A nanobody against neuronal growth regulator 1

The surface of neuronal growth regulator 1 that this nanobody covers is made of short stretches of strand and the loops beside them. It mixes nonpolar patches, formed by valine, proline, threonine and a tyrosine ring, with charged lysine and glutamate side chains. All structures and binding outcomes described here come from computation, not measurement.

Target sequence: MQVHLTVQVPPKIYDISSDMTINEGTNVTLTCLATGKPEPSISWRHISPSAKPFENGQYLDIYGITRDQAGEYECSAENDVSFPDVKKVKIVVNCSSMANKEL

Starting nanobody sequence: EVQLQESGGGLVQAGGSLRLSCAASGSTSGILLEGWYRQAPGKQREVVAVILDDGDTRYVDSVKGRFTISRDNAKNTVYLQMNSLKPEDTAVYYCNVFIYTDGGSDEWGKGTLVTVSS

Residues are numbered sequentially along each chain, not by an antibody scheme. The nanobody meets the target with its three binding loops, CDR1, CDR2 and CDR3, and with part of its framework. Each mutant carries one substitution and is compared with the reference, the best design up to that point.

Changing the binder's Asp53 to Ile, in CDR2, is expected to help greatly. The aspartate has no lasting contact with the target, and the isoleucine only grazes target Val9. Its neighbours gain more: binder Leu52 now rests against target Gly36 and Lys37, and binder Asp54 against Lys37. The benefit may therefore come from a better-seated loop. This mutant becomes the reference.

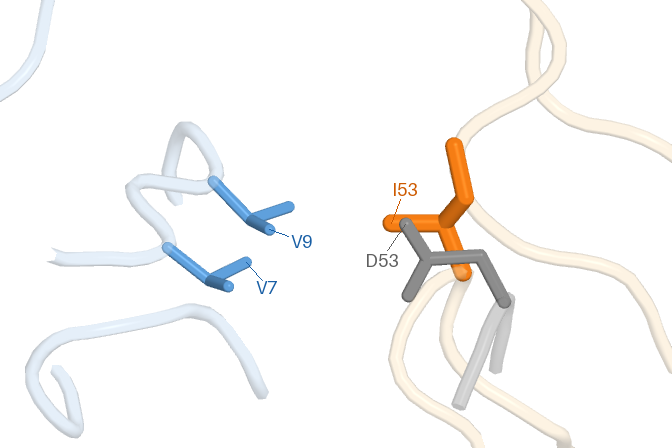
Binder Asp53 to Ile, with the old side chain in gray, the new one in orange, and target Val7 and Val9 in blue. The close-ups each come from a single predicted structure, whose polar contacts are dashed; some don't hold up in repeat predictions, and the text doesn't count them.

With Arg58 to Lys, also in CDR2, computed binding goes up. The arginine lies against target Tyr14 and forms a salt bridge with Glu39. Lysine does both and also touches target Thr35, perhaps because its slimmer tip fits more easily than a flat guanidinium group. Lys58 is carried forward.

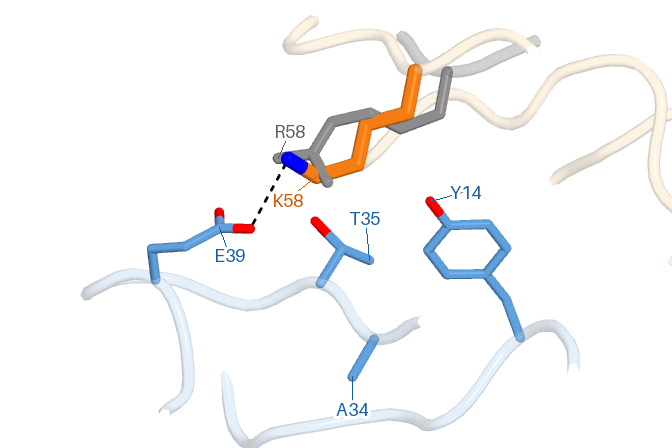
Binder Arg58 to Lys, beside target Tyr14, Thr35 and Glu39.

In CDR1, Leu33 to Trp is predicted to be very harmful. In the reference, this leucine sits against target Lys12 and Thr35. Tryptophan keeps Lys12 but trades Thr35 for Val9, while binder Leu52 picks up Thr35. The bulky indole seems to rearrange a region that leucine already fills well, and it is not kept.

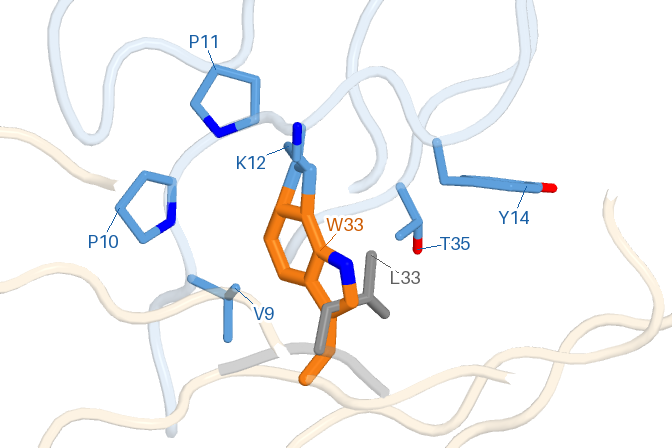
Binder Leu33 to Trp, with target Val9, Lys12 and Thr35.

Computed binding goes down with Leu52 to Pro in CDR2. Leucine spans target Val9, Gly36 and Lys37, whereas proline reaches only Thr35. Binder Leu33 also loses target Thr35, and binder Asp56 no longer lies against Lys37. Proline's short ring and restricted backbone probably reshape the loop. The reference keeps Leu52.

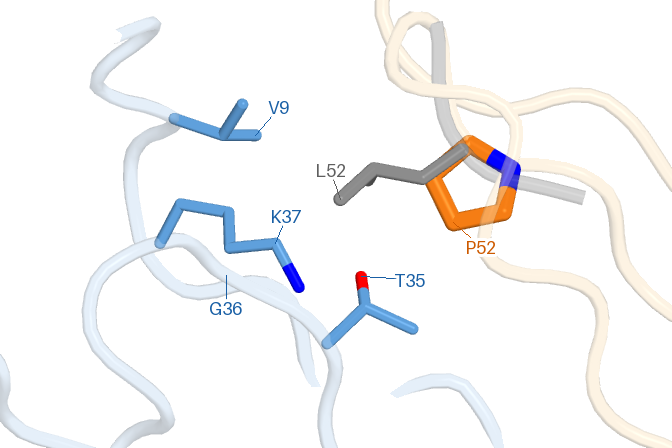
Binder Leu52 to Pro, near target Val9, Thr35, Gly36 and Lys37.

The CDR1 substitution Leu33 to Asp is expected to hurt badly. The mutant cannot be placed reliably on the target, so its contacts are unknown. A likely cause is the loss of leucine's nonpolar surface against target Lys12 and Thr35, together with the cost of taking a carboxylate out of water. Leu33 stays.

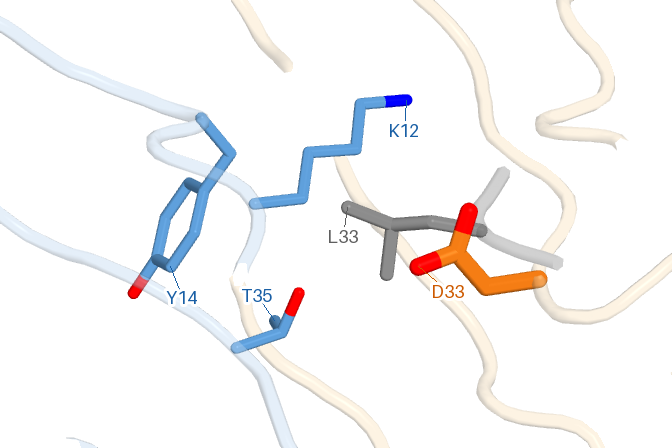
Binder Leu33 to Asp, with target Lys12, Tyr14 and Thr35.

Leu52 to Tyr, in CDR2, sends computed binding sharply down. No dependable model of the complex emerges for this mutant. A long, rigid phenol may simply not fit where leucine nestles among target Val9, Gly36 and Lys37. The reference is unchanged.

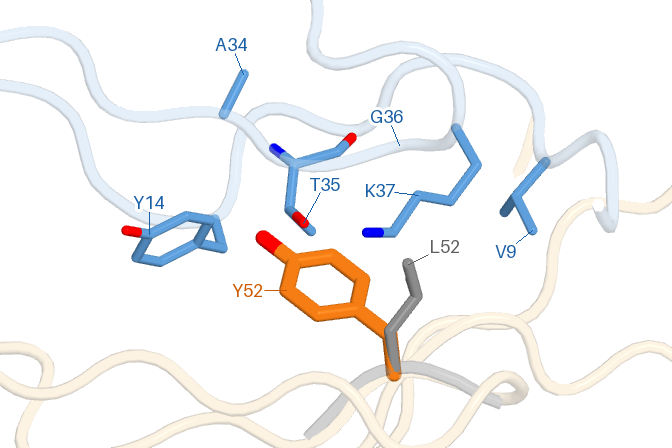
Binder Leu52 to Tyr, with the mutant laid onto the earlier design's pose near target Val9, Gly36 and Lys37.

Val50 to Glu, in CDR2, is predicted to be strongly harmful. Valine makes a hydrophobic contact with target Tyr14, while the mutant's placement is too uncertain for contacts to be assigned. A longer, charged side chain is presumably a poor partner for that ring, and the substitution is dropped.

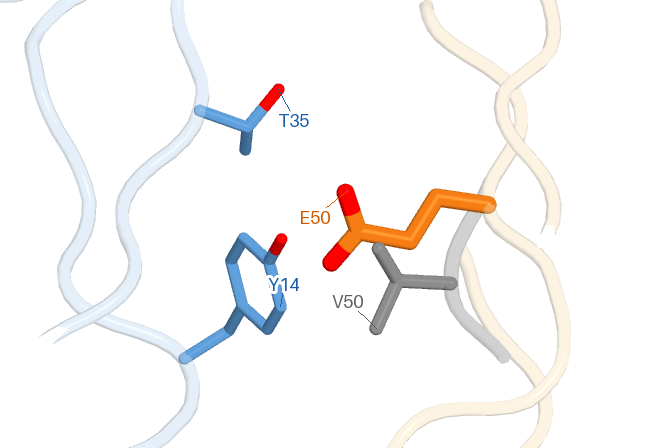
Binder Val50 to Glu, beside target Tyr14 and Thr35.

For Lys58 to Gly, in CDR2, computed binding goes down a long way. Lysine lies along target Tyr14 and Thr35 and pairs with Glu39, but glycine holds on to none of them. Because hydrocarbon and charge disappear together, their separate shares in the loss cannot be told apart. Lys58 remains.

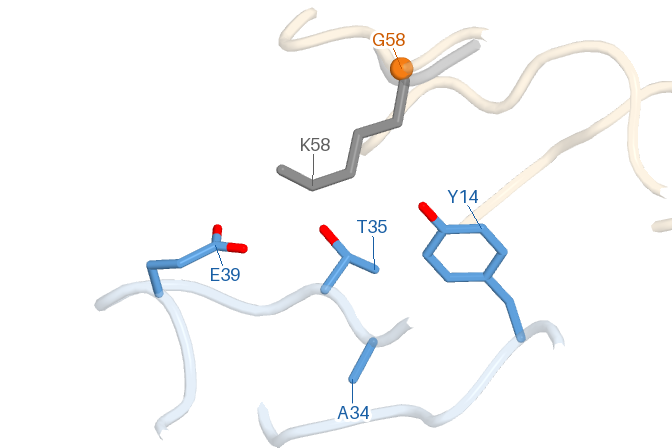
Binder Lys58 to Gly, with target Tyr14, Thr35 and Glu39.

Changing Asp54 to Asn in CDR2 is expected to hurt a great deal. Aspartate sits against target Lys37 in a salt bridge, whereas asparagine only brushes it. Binder Leu52 and Asp56 also lose their close fit to that lysine. Since the amide is nearly the same size as the acid, the negative charge appears to be what matters. Asp54 is retained.

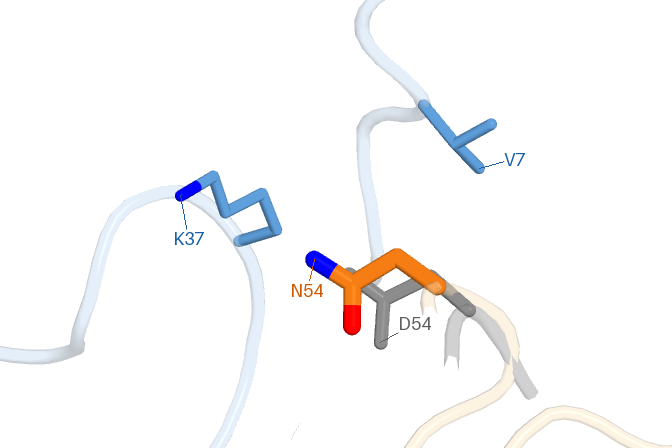
Binder Asp54 to Asn, next to target Val7 and Lys37.

In CDR3, Phe98 to Leu is predicted to be very harmful. The phenyl ring rests against target Lys12, while leucine makes only glancing contact with Pro10 and Lys12. Elsewhere, binder Leu52 trades target Val9 for Thr35, and binder Tyr100 loses its hydrogen bond to target Ser82. A flat ring may both cover the lysine's carbon chain and steady the nanobody's position. The leucine is not adopted.

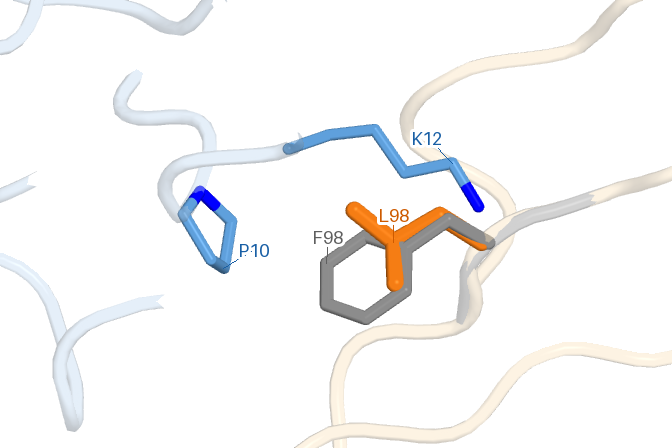
Binder Phe98 to Leu, with the old binder laid onto the new pose beside target Pro10 and Lys12.

Tyr100 to His, also in CDR3, brings computed binding down. Tyrosine leans on target Pro10 and hydrogen-bonds to Ser82. Histidine skims the proline and makes no such bond, suggesting that its smaller, more polar ring covers this spot less well. The reference keeps Tyr100.

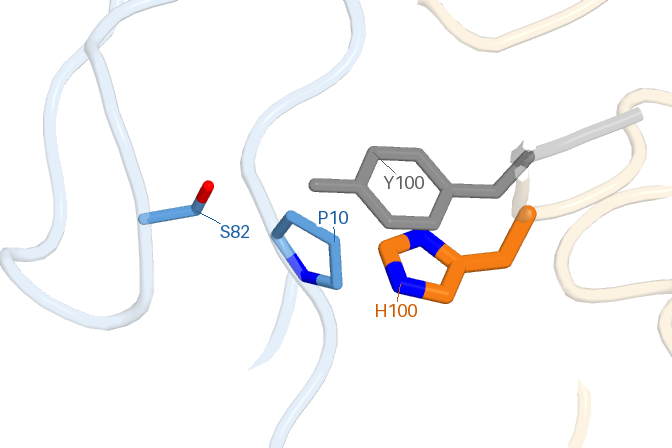
Binder Tyr100 to His, with target Pro10 and Ser82.

Leu33 to Tyr, in CDR1, is expected to hurt severely. Tyrosine keeps leucine's contacts with target Lys12 and Thr35, adds Val9, and hydrogen-bonds to the backbone of Pro10. Binder Leu52 also gains target Thr35. These added contacts do not explain the result, though the ring may crowd the site, as suspected for tryptophan. Leucine stays in place.

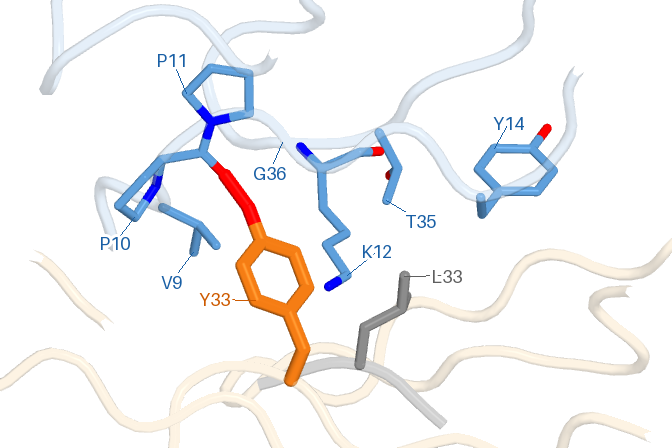
Binder Leu33 to Tyr, among target Val9, Pro10, Lys12 and Thr35.

Phe98 to Trp, in CDR3, is predicted to be helpful. Both rings lie against target Lys12, and the only other change is that binder Leu32 loses contact with target Pro10. The contacts give no clear reason for the gain, but the broader, electron-rich indole is generally a good partner for lysine. This mutant is the new reference.

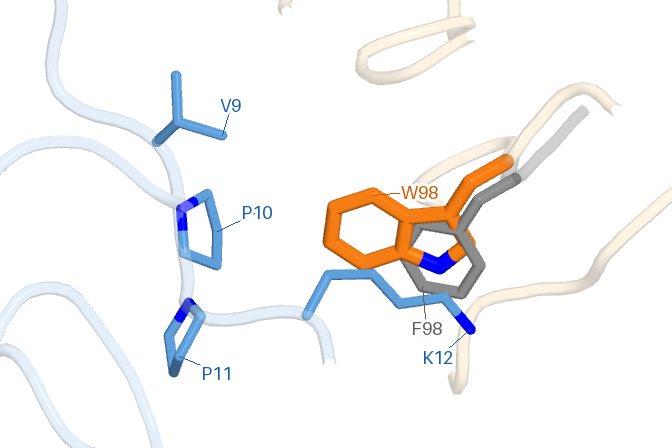
Binder Phe98 to Trp, near target Pro10 and Lys12.

With Tyr100 to Leu in CDR3, computed binding stays about level. Leucine still rests on target Pro10 but cannot hydrogen-bond to Ser82 through its side chain. Taken with the histidine mutant, this suggests that covering the proline matters more than the hydrogen bond. With no clear gain, the reference retains tyrosine.

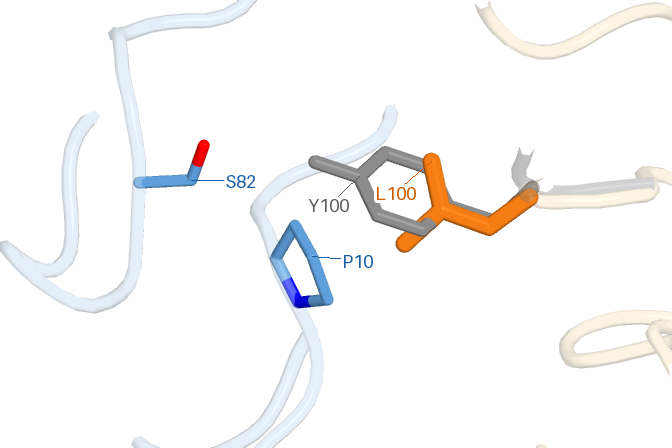
Binder Tyr100 to Leu, beside target Pro10 and Ser82.

Computed binding drops steeply for Trp98 to Asp in CDR3. Aspartate stays against target Lys12 and adds a salt bridge to it. That charge pair apparently cannot replace a broad aromatic face, perhaps because both charges must shed water to meet. Trp98 stays.

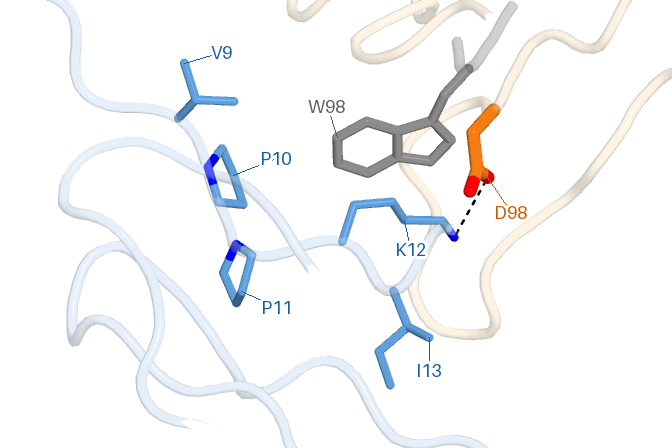
Binder Trp98 to Asp, with target Pro10, Pro11 and Lys12.

The CDR2 substitution Val50 to Ser is expected to hurt. Serine hardly reaches target Tyr14, against which valine sits closely, and binder Leu33 loses its contact with target Lys12. As with glutamate, the result points to a need for nonpolar surface beside the tyrosine. Valine is kept.

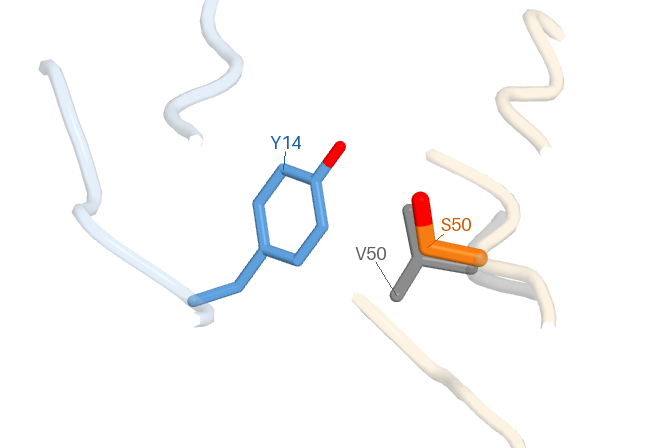
Binder Val50 to Ser, next to target Tyr14.

Asp56 to Glu, in CDR2, is predicted to be harmless, with no clear benefit. Either acid lies against target Lys37 and forms a salt bridge with it. The longer glutamate also comes near the like charge of target Glu39, at no evident net cost. The reference continues with Asp56.

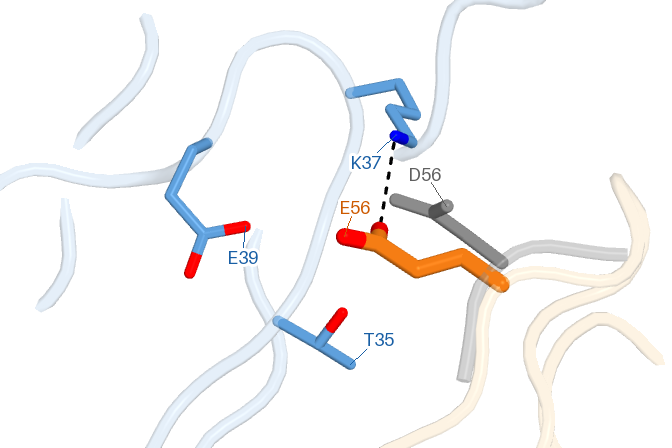
Binder Asp56 to Glu, with target Thr35, Lys37 and Glu39.

Changing Trp98 to Glu in CDR3 is predicted to be highly harmful. Glutamate forms a salt bridge with target Lys12 but lacks tryptophan's close fit against it, and binder Asp54 no longer lies snugly against target Lys37. Like aspartate, it seems unable to make up for the missing ring, and it is set aside.

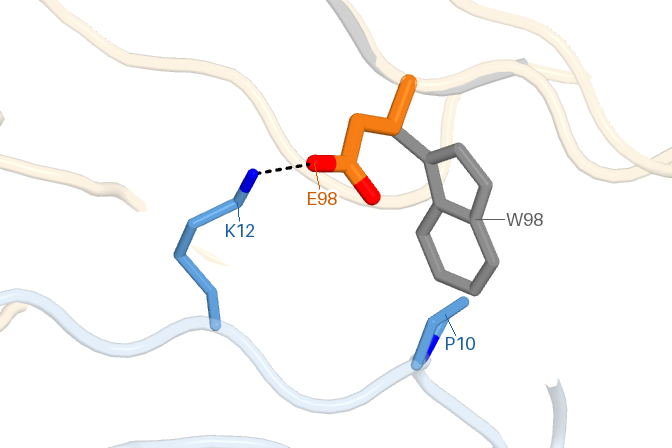
Binder Trp98 to Glu, with the old binder laid onto the new pose near target Pro10 and Lys12.

With Leu32 to Ile in CDR1, computed binding goes down. Leucine rests against target Val9, which isoleucine only just reaches. The two are isomers, so shape is the likely cause: branching nearer the backbone leaves less bulk at the tip. Leu32 remains.

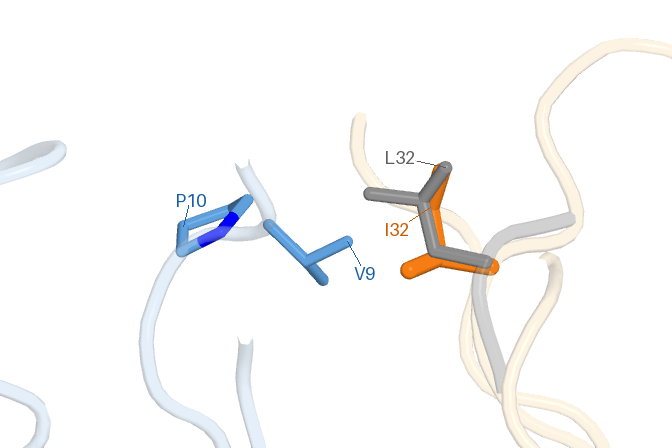
Binder Leu32 to Ile, beside target Val9 and Pro10.

The best design overall combines Asp53 to Ile, Arg58 to Lys and Phe98 to Trp. Its computed binding is far better than that of the starting nanobody, and its interface is predicted with moderate confidence.

Final nanobody sequence: EVQLQESGGGLVQAGGSLRLSCAASGSTSGILLEGWYRQAPGKQREVVAVILIDGDTKYVDSVKGRFTISRDNAKNTVYLQMNSLKPEDTAVYYCNVWIYTDGGSDEWGKGTLVTVSS

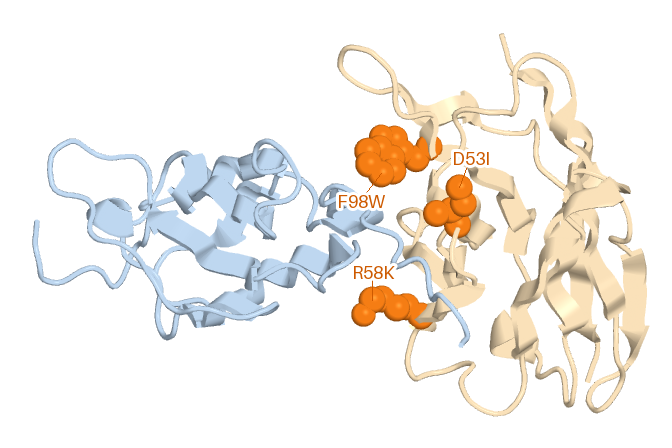
The whole final complex, with the target in pale blue, the binder in pale orange, and binder Ile53, Lys58 and Trp98 as orange spheres.

The predictions favor a binder that treats the target's lysines differently. Target Lys12, which already pairs with binder Asp106, is best covered by an aromatic ring at binder position 98, with tryptophan ahead of phenylalanine. Target Lys37 calls for negative charge, supplied by aspartate at binder position 54 and by either acid at 56. At binder position 58, lysine is preferred, lying along target Tyr14 and Thr35 while pairing with Glu39.

Around these, the predictions favor nonpolar side chains of the right shape: leucine at binder positions 32, 33 and 52, valine at 50, isoleucine over aspartate at 53, and tyrosine or leucine at 100 to cover target Pro10. The binder's framework residues Tyr37, Gln44 and Val47 also touch the target, but like Asp106 they are untested.

The substitutions predicted to weaken binding, and so best avoided, are large rings at binder positions 33 and 52, proline at 52, polar or acidic residues at 33 and 50, and leucine or an acid at 98. The same goes for isoleucine at 32, asparagine at 54, glycine at 58 and histidine at 100. On this surface, a new hydrogen bond or salt bridge is not expected to repay the loss of a well-fitting nonpolar side chain.